Client: My target is the putative HNH nuclease YajD. What is the site like?

Consultant: Mostly helices and loops, with hydrophobic patches among charged side chains.

Client: The target sequence is: MSEYKTIEQKRKFYKSTGWKKLRQLALERDNHECQWCKKDGKVTHKDAATLEIDHVKEIEDYPELAYDLENLRTLCKHHHNKRHNRFDGKATKGINWDDEKW

My starting antibody Fv is: VH: QVQLQQSGAEVMKPGASVKISCKGTGYDIDDYYLEWVKQRPGHGLERIGEIFPFINKANYNEKFRGKATFTADKSSKTAYMQLSSLTSEDSAVYYCARRTITYGAMDYWGQGTSVTVSS VL: DVLMTQTPLSLPVSLGDQASISCRSSQSSEDYGYNNPLEWYLQKPGQSPKLLIYKNSNRASGVPDRFSGSGSGTDFTLKISRVEAEDLGVYYCFQRLLGQSTFGGGTKLEIK

Folding the sequences together gives this model.
Amino acid sequence: MSEYKTIEQKRKFYKSTGWKKLRQLALERDNHECQWCKKDGKVTHKDAATLEIDHVKEIEDYPELAYDLENLRTLCKHHHNKRHNRFDGKATKGINWDDEKW
Amino acid sequence: QVQLQQSGAEVMKPGASVKISCKGTGYDIDDYYLEWVKQRPGHGLERIGEIFPFINKANYNEKFRGKATFTADKSSKTAYMQLSSLTSEDSAVYYCARRTITYGAMDYWGQGTSVTVSS
Amino acid sequence: DVLMTQTPLSLPVSLGDQASISCRSSQSSEDYGYNNPLEWYLQKPGQSPKLLIYKNSNRASGVPDRFSGSGSGTDFTLKISRVEAEDLGVYYCFQRLLGQSTFGGGTKLEIK
């Protein structure tokens, strides 16, 4: 039974070959486009912006969903930061922008 | 050509366990999730869950947590589902199915394995 | 839990008729800002299910163009423009949702 509570546990997960494969599956499913941009009627493809894979339910609280493809979505960096409130002055104190890219 | 070959029919006693195999050929099983689906006689399809063989990790429908256990053997390109503590409600045909990379739908299905639990 | 309700449960037709099968989700497929694709499967008597439609409206390889899928949100429809004998069987919708992917109850397409 895996836990993802500490920064080191999360780093090990995001650096794993399992995550890298899963990340690629999610990108292919999402046609390499930001899903929140798409919902807004815009196209943001990997050629136009850096894309990141986001866990809809955080793996800290939902470790059983860590490898669930439906718990993954492709976001551009802007929407990924917005999802985690990284634009709100306090977001950089608790979250490394690259954690989920590992 | 992609094929999913399942093990043969099983007749079991209540309380026993059974293990069903699903061997994939014609594709790399490590690149795909494999779904397991139950169909009781006269009933519809019911998703049990899935396994990602590359890392041997499984996701279960909560209804089947504790009933079904998924594993995979990379060297034999075979996935397994074990059903424990069998009851008459476990009598069904069980399918394995591959999820395609591009959209996650179940594009190839095994032929099904019949499990009959008789008292 | 997400419930997928298919209607009708049984759909008697004459060959050559149009047929329409409905699938309703208790939860919107658009709720999480990502694609929650709806799929349609056909299970002919004595056979394994076969994929017909993925991502709401895309036909799988080898599926005739008389099959079309549509819908969004909570309401989805499969249409068959001219039913042929090979189309008879049970149709299932399937929605992929976070941790809760599930089949509808099935619609049996059968001769009147």

Consultant: Structures and outcomes here are all computed, with no assay behind them. Binder residues carry HC or LC, for heavy or light chain; unmarked residues are the target's. Numbering is sequential along each chain.

Client: HC Tyr33 touches Leu22, Leu69 and Tyr67's backbone; LC Leu98 meets Val56, Lys57 and Asn71; LC Gly99 grazes Asp68. Does HC Tyr33Asn + LC Leu98Ile + LC Gly99Met make a weaker binder?

Consultant: Yes, weaker by prediction. No reliable pose emerges, so contacts cannot explain why.

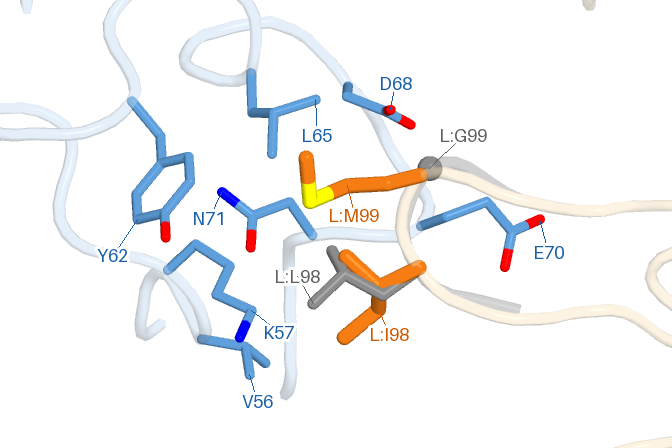
LC Leu98Ile + LC Gly99Met near Val56, Asp68 and Asn71, with old side chains gray, new ones orange and target residues blue. Throughout, dashed lines are the polar contacts of just the one model drawn; only those that persist from model to model count as bonds in the text.

Client: LC Asn35 grazes Gln35, LC Pro37 has no steady partner, and LC Leu98 meets Val56. Would LC Asn35Glu + LC Pro37Arg + LC Leu98Pro tighten or loosen the grip?

Consultant: Tighten it greatly, as modelled; this becomes the running best. LC Arg37 forms a salt bridge with Asp30 despite lying against Arg29, LC Pro98 rests on Glu70 and Asn71, and LC Glu35 brushes Lys38. The charge pair and a stiffer loop may both help.

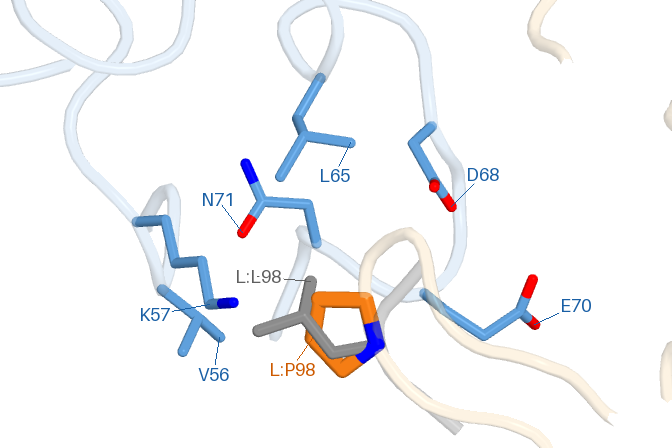
LC Leu98Pro near Val56, Glu70 and Asn71.

Client: HC Ile101 lies against Leu25 and Glu28, and LC Glu30's backbone bonds to Lys39. Would HC Ile101Thr + LC Glu30Leu be a step backward?

Consultant: No, a predicted step forward, and both replacements are kept. HC Thr101 retains Leu25, hydrogen-bonds to Glu28 and pairs backbones with Arg29, while LC Leu30 only grazes Lys39. A hydroxyl plausibly suits this partly acidic spot, though LC Arg37 also gains a bridge to Glu70.

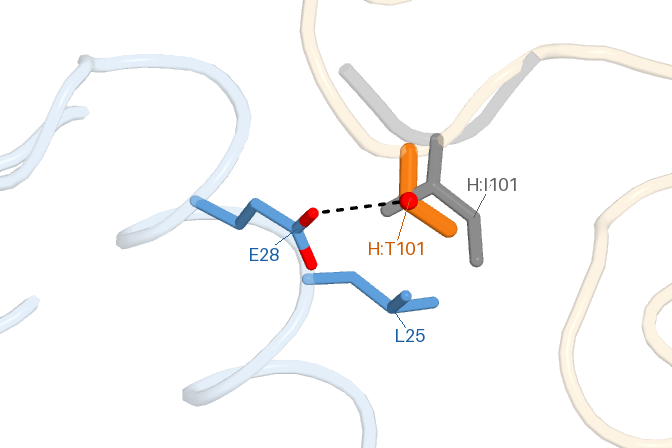
HC Ile101Thr beside Leu25 and Glu28.

Client: HC Arg99 pairs with Glu70, which LC Pro98 rests on and LC Ser101 brushes. Is HC Arg99Trp + LC Pro98Gly + LC Ser101Gly likely to strengthen binding?

Consultant: No, it is expected to weaken it sharply. Without a dependable pose, a lost charge pair and a floppier loop are only guesses.

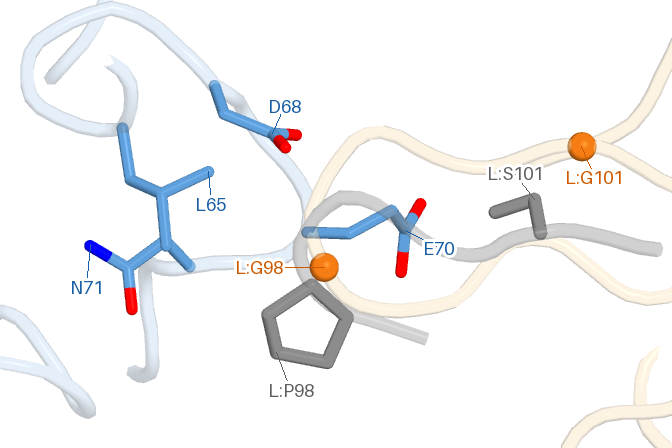
LC Pro98Gly + LC Ser101Gly near Glu70 and Asn71.

Client: HC Phe54 covers Thr17 and Lys21, and LC Leu97 skims Glu70. Does the HC Phe54Met + LC Leu97Asp variant lose affinity?

Consultant: Yes, much predicted affinity is lost. HC Met54 keeps only Lys21, LC Asp97 has no steady contact, and HC Asp31 loses its bridge to Lys21. Removing the ring, or adding an acid near Glu70, could be responsible.

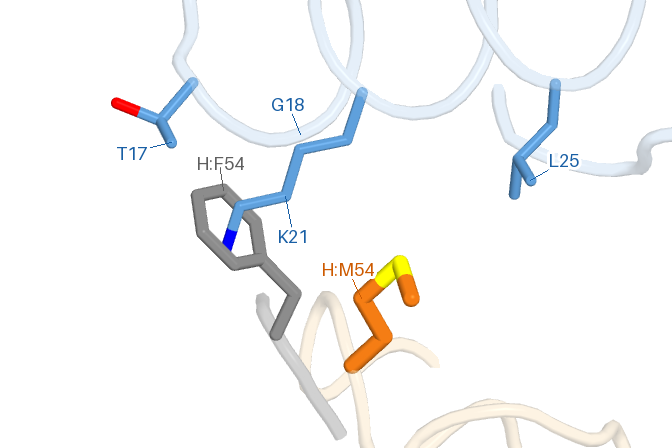
HC Phe54Met beside Thr17 and Lys21.

Client: HC Asn59 bonds to Tyr67's backbone, HC Thr101 bonds to Glu28, and LC Leu97 skims Glu70. Does HC Asn59Pro + HC Thr101Trp + LC Leu97Thr make a weaker binder?

Consultant: Yes, weaker as computed. HC Pro59 sits against Tyr67 and Asp68, HC Trp101 against Leu25 and Glu28, and LC Thr97 stays marginal. The packing probably fails to repay the lost hydrogen bonds.

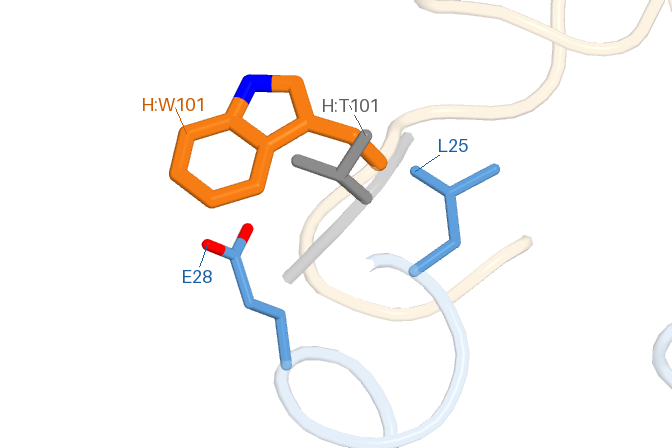
HC Thr101Trp beside Leu25 and Glu28.

Client: HC Asp31 pairs with Lys21, HC Ile55 touches Tyr67, and LC Arg37 bridges to Asp30 and Glu70. Would HC Asp31Trp + HC Ile55Gln + LC Arg37Glu tighten or loosen the grip?

Consultant: Loosen it severely, by prediction. HC Trp31 leans on Lys21 and HC Gln55 on Gly18 and Tyr67, while LC Glu37 disengages. Losing salt bridges from both chains is the likely cost.

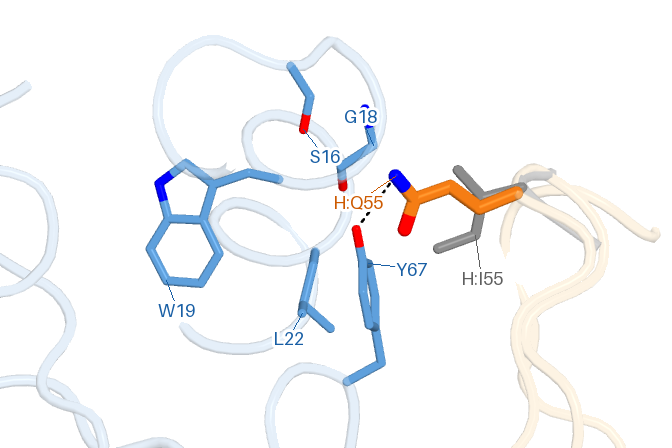
HC Ile55Gln near Gly18 and Tyr67.

Client: HC Asp31 pairs with Lys21, LC Tyr32 covers Val56 and Lys57, and the backbones of LC Tyr32 and LC Gly33 bond to Arg73 and Trp36 respectively. Would HC Asp31Tyr + LC Tyr32Gln + LC Gly33Asn be a step backward?

Consultant: Yes, modelled binding worsens greatly. HC Tyr31 touches Lys21, LC Gln32 touches Val56, and LC Asn33 touches Gln35. The salt bridge and both backbone bonds disappear, which may explain the drop.

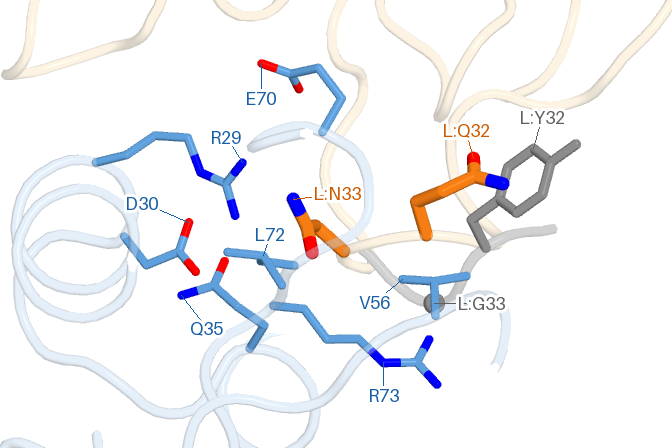
LC Tyr32Gln + LC Gly33Asn near Gln35, Val56 and Arg73.

Client: HC Tyr33 contacts Leu22, Leu25, Leu69 and Tyr67; HC Tyr103 grazes Arg29; LC Tyr32 meets Val56, Lys57 and Arg73. Is HC Tyr33Val + HC Tyr103Thr + LC Tyr32Phe likely to strengthen binding?

Consultant: No, it is predicted to be about neutral, so the running best stands. HC Val33 scarcely reaches Leu25 and Leu69, HC Thr103 still grazes Arg29, and LC Phe32 keeps Val56 and the Arg73 bond. These tyrosine hydroxyls seem dispensable.

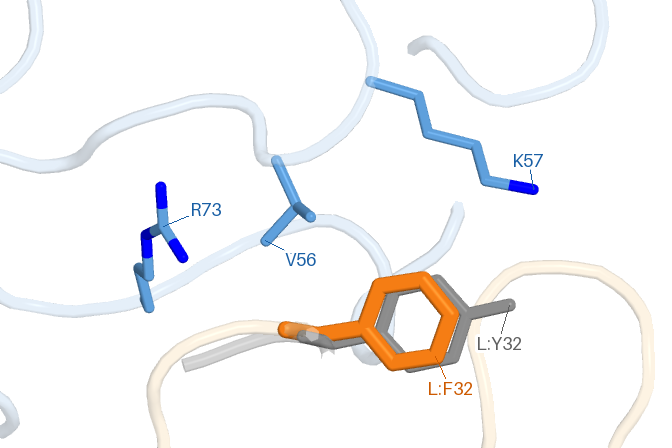
LC Tyr32Phe beside Val56, Lys57 and Arg73.

Client: LC Tyr34 touches Val56 and Arg73 and bonds to Glu70's backbone; LC Glu35 now pairs with Lys38; LC Leu97 skims Glu70. Does the LC Tyr34Phe + LC Glu35Ile + LC Leu97Ile variant lose affinity?

Consultant: No, computed affinity is roughly preserved, though nothing is carried forward. LC Phe34 keeps Val56, LC Ile35 meets Lys39, and LC Ile97 stays marginal. The lost polar contacts appear replaceable.

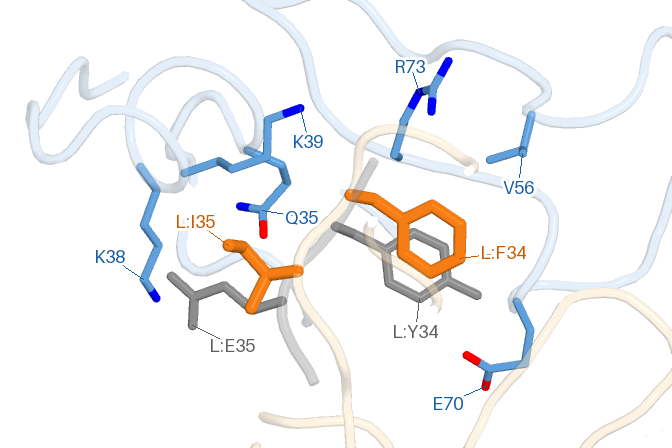
LC Tyr34Phe + LC Glu35Ile near Lys38, Lys39 and Val56.

Client: HC Tyr33 covers Leu22, Leu25 and Leu69; HC Phe52 covers Lys21, Leu22 and Leu25; LC Ser101 brushes Glu70. Does HC Tyr33Ile + HC Phe52Leu + LC Ser101Pro make a weaker binder?

Consultant: No, a stronger one by prediction, and the new running best. HC Ile33 holds Leu25, which HC Phe54 now reaches too. HC Leu52 and LC Pro101 hardly touch the target, and HC Thr101 loses its Glu28 bond. Contacts explain the gain poorly; proline might steady its loop.

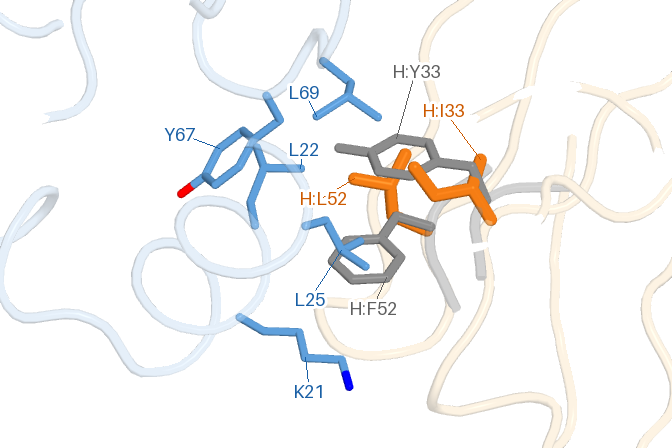
HC Tyr33Ile + HC Phe52Leu near Leu22, Leu25 and Leu69.

Client: HC Tyr32 and HC Leu34 lack steady contacts; LC Tyr34 meets Gln35, Val56, Arg73 and Glu70's backbone. Would HC Tyr32His + HC Leu34Met + LC Tyr34Leu tighten or loosen the grip?

Consultant: Likely neither, as modelled, so the running best stays. Both HC replacements remain uninvolved, and LC Leu34 keeps Val56 and Arg73, perhaps packing enough without a ring.

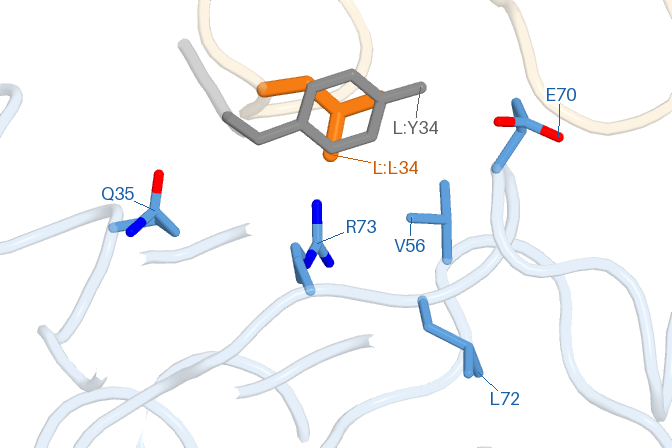
LC Tyr34Leu beside Val56 and Arg73.

Client: HC Glu50 sits near like-charged Asp68 and Glu70, HC Thr102 grazes Glu28 and Arg29, and LC Pro98 rests on Glu70 and Asn71. Would HC Glu50Lys + HC Thr102Glu + LC Pro98Tyr be a step backward?

Consultant: Yes, predicted binding worsens sharply. No trustworthy pose shows why; any benefit from the charge reversal is apparently outweighed.

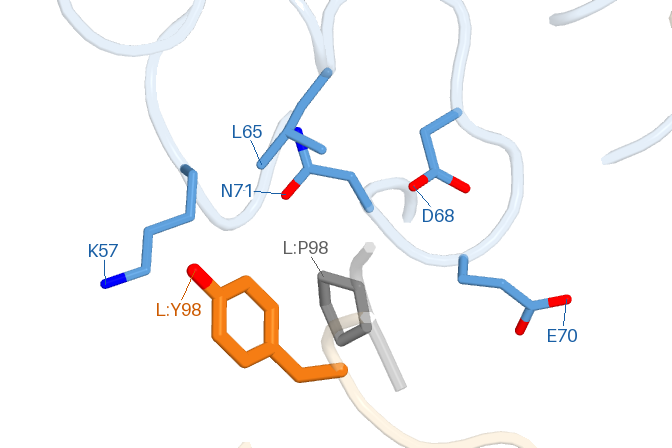
LC Pro98Tyr near Asp68, Glu70 and Asn71.

Client: HC Leu52 brushes Leu22 and Tyr67, and LC Pro98 meets Glu70 and Asn71. Is HC Leu52Val + LC Pro98Phe likely to strengthen binding?

Consultant: No, it is expected to weaken it. HC Val52 only skims Tyr67, while LC Phe98 adds Lys57 and Leu65. Proline's hold on loop shape may matter more than extra contact, but neither replacement is tested alone.

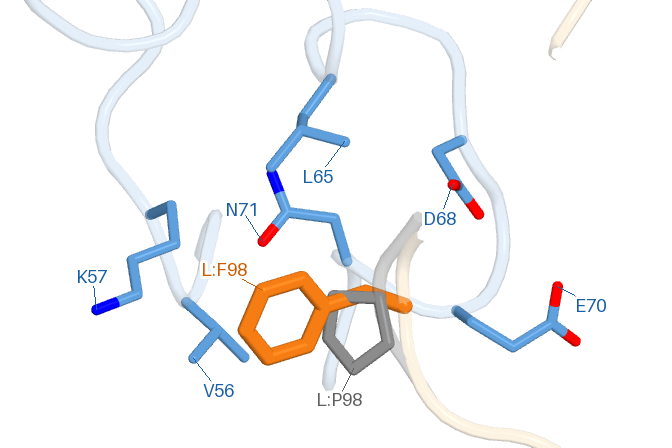
LC Pro98Phe near Lys57, Leu65 and Asn71.

Client: HC Arg99 pairs with Glu70, LC Tyr34 bonds to that residue's backbone, and LC Leu97 skims it. Does the HC Arg99Tyr + LC Tyr34Arg + LC Leu97Phe variant lose affinity?

Consultant: No, modelled affinity is about preserved, leaving the running best unchanged. HC Tyr99 lies on Leu69, and LC Phe97 on Val56, Glu70 and Asn71. LC Arg34 bridges to Glu70, possibly standing in for the lost arginine.

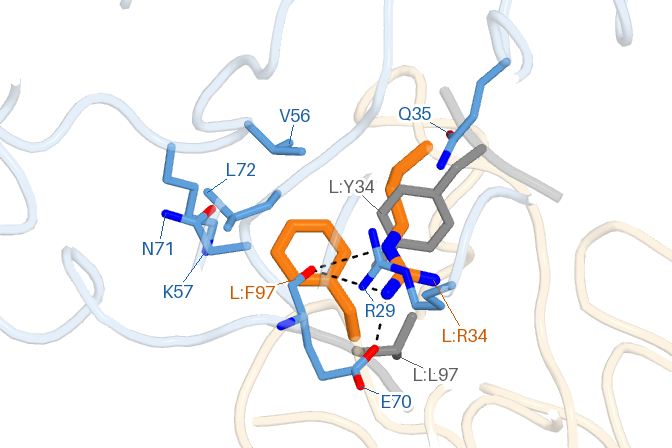
LC Tyr34Arg + LC Leu97Phe near Val56, Glu70 and Asn71.

Client: Which design is best overall?

Consultant: The one carrying HC Tyr33Ile + HC Phe52Leu + HC Ile101Thr + LC Glu30Leu + LC Asn35Glu + LC Pro37Arg + LC Leu98Pro + LC Ser101Pro. It is predicted to bind far better than the start, with a confidently modelled interface.

Its sequence is: VH: QVQLQQSGAEVMKPGASVKISCKGTGYDIDDYILEWVKQRPGHGLERIGEILPFINKANYNEKFRGKATFTADKSSKTAYMQLSSLTSEDSAVYYCARRTTTYGAMDYWGQGTSVTVSS VL: DVLMTQTPLSLPVSLGDQASISCRSSQSSLDYGYENRLEWYLQKPGQSPKLLIYKNSNRASGVPDRFSGSGSGTDFTLKISRVEAEDLGVYYCFQRLPGQPTFGGGTKLEIK

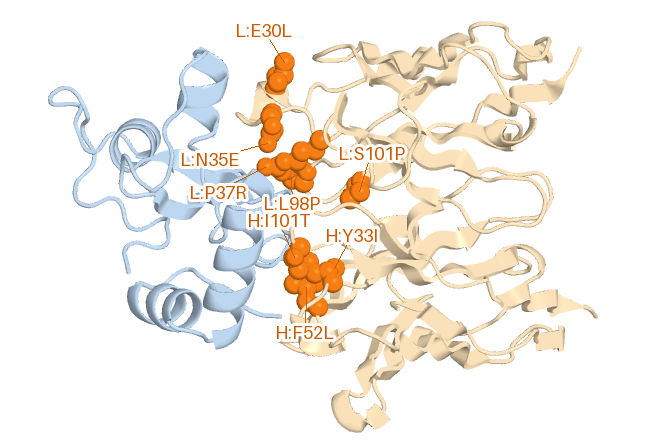
The whole final complex, target pale blue and binder pale orange, with side chains changed from the start as orange spheres.

Client: What does this target want from a binder?

Consultant: The predictions favor complementary charges: HC Asp31 for Lys21, LC Arg37 for Asp30, and arginine near Glu70, here HC Arg99 and LC Arg96. They favor hydrophobic cover from HC Ile33 and HC Phe54 on Leu25, an aromatic at LC 32 on Val56, small polar HC Thr101 near Glu28, and compact LC Pro98 against Glu70 and Asn71. LC 34 tolerates varied side chains.

They disfavor variants with aromatics at HC 31, acids at LC 37 or LC 97, tryptophan at HC 101, or glycine or aromatics at LC 98. Because the replacements come in groups, each preference remains an inference.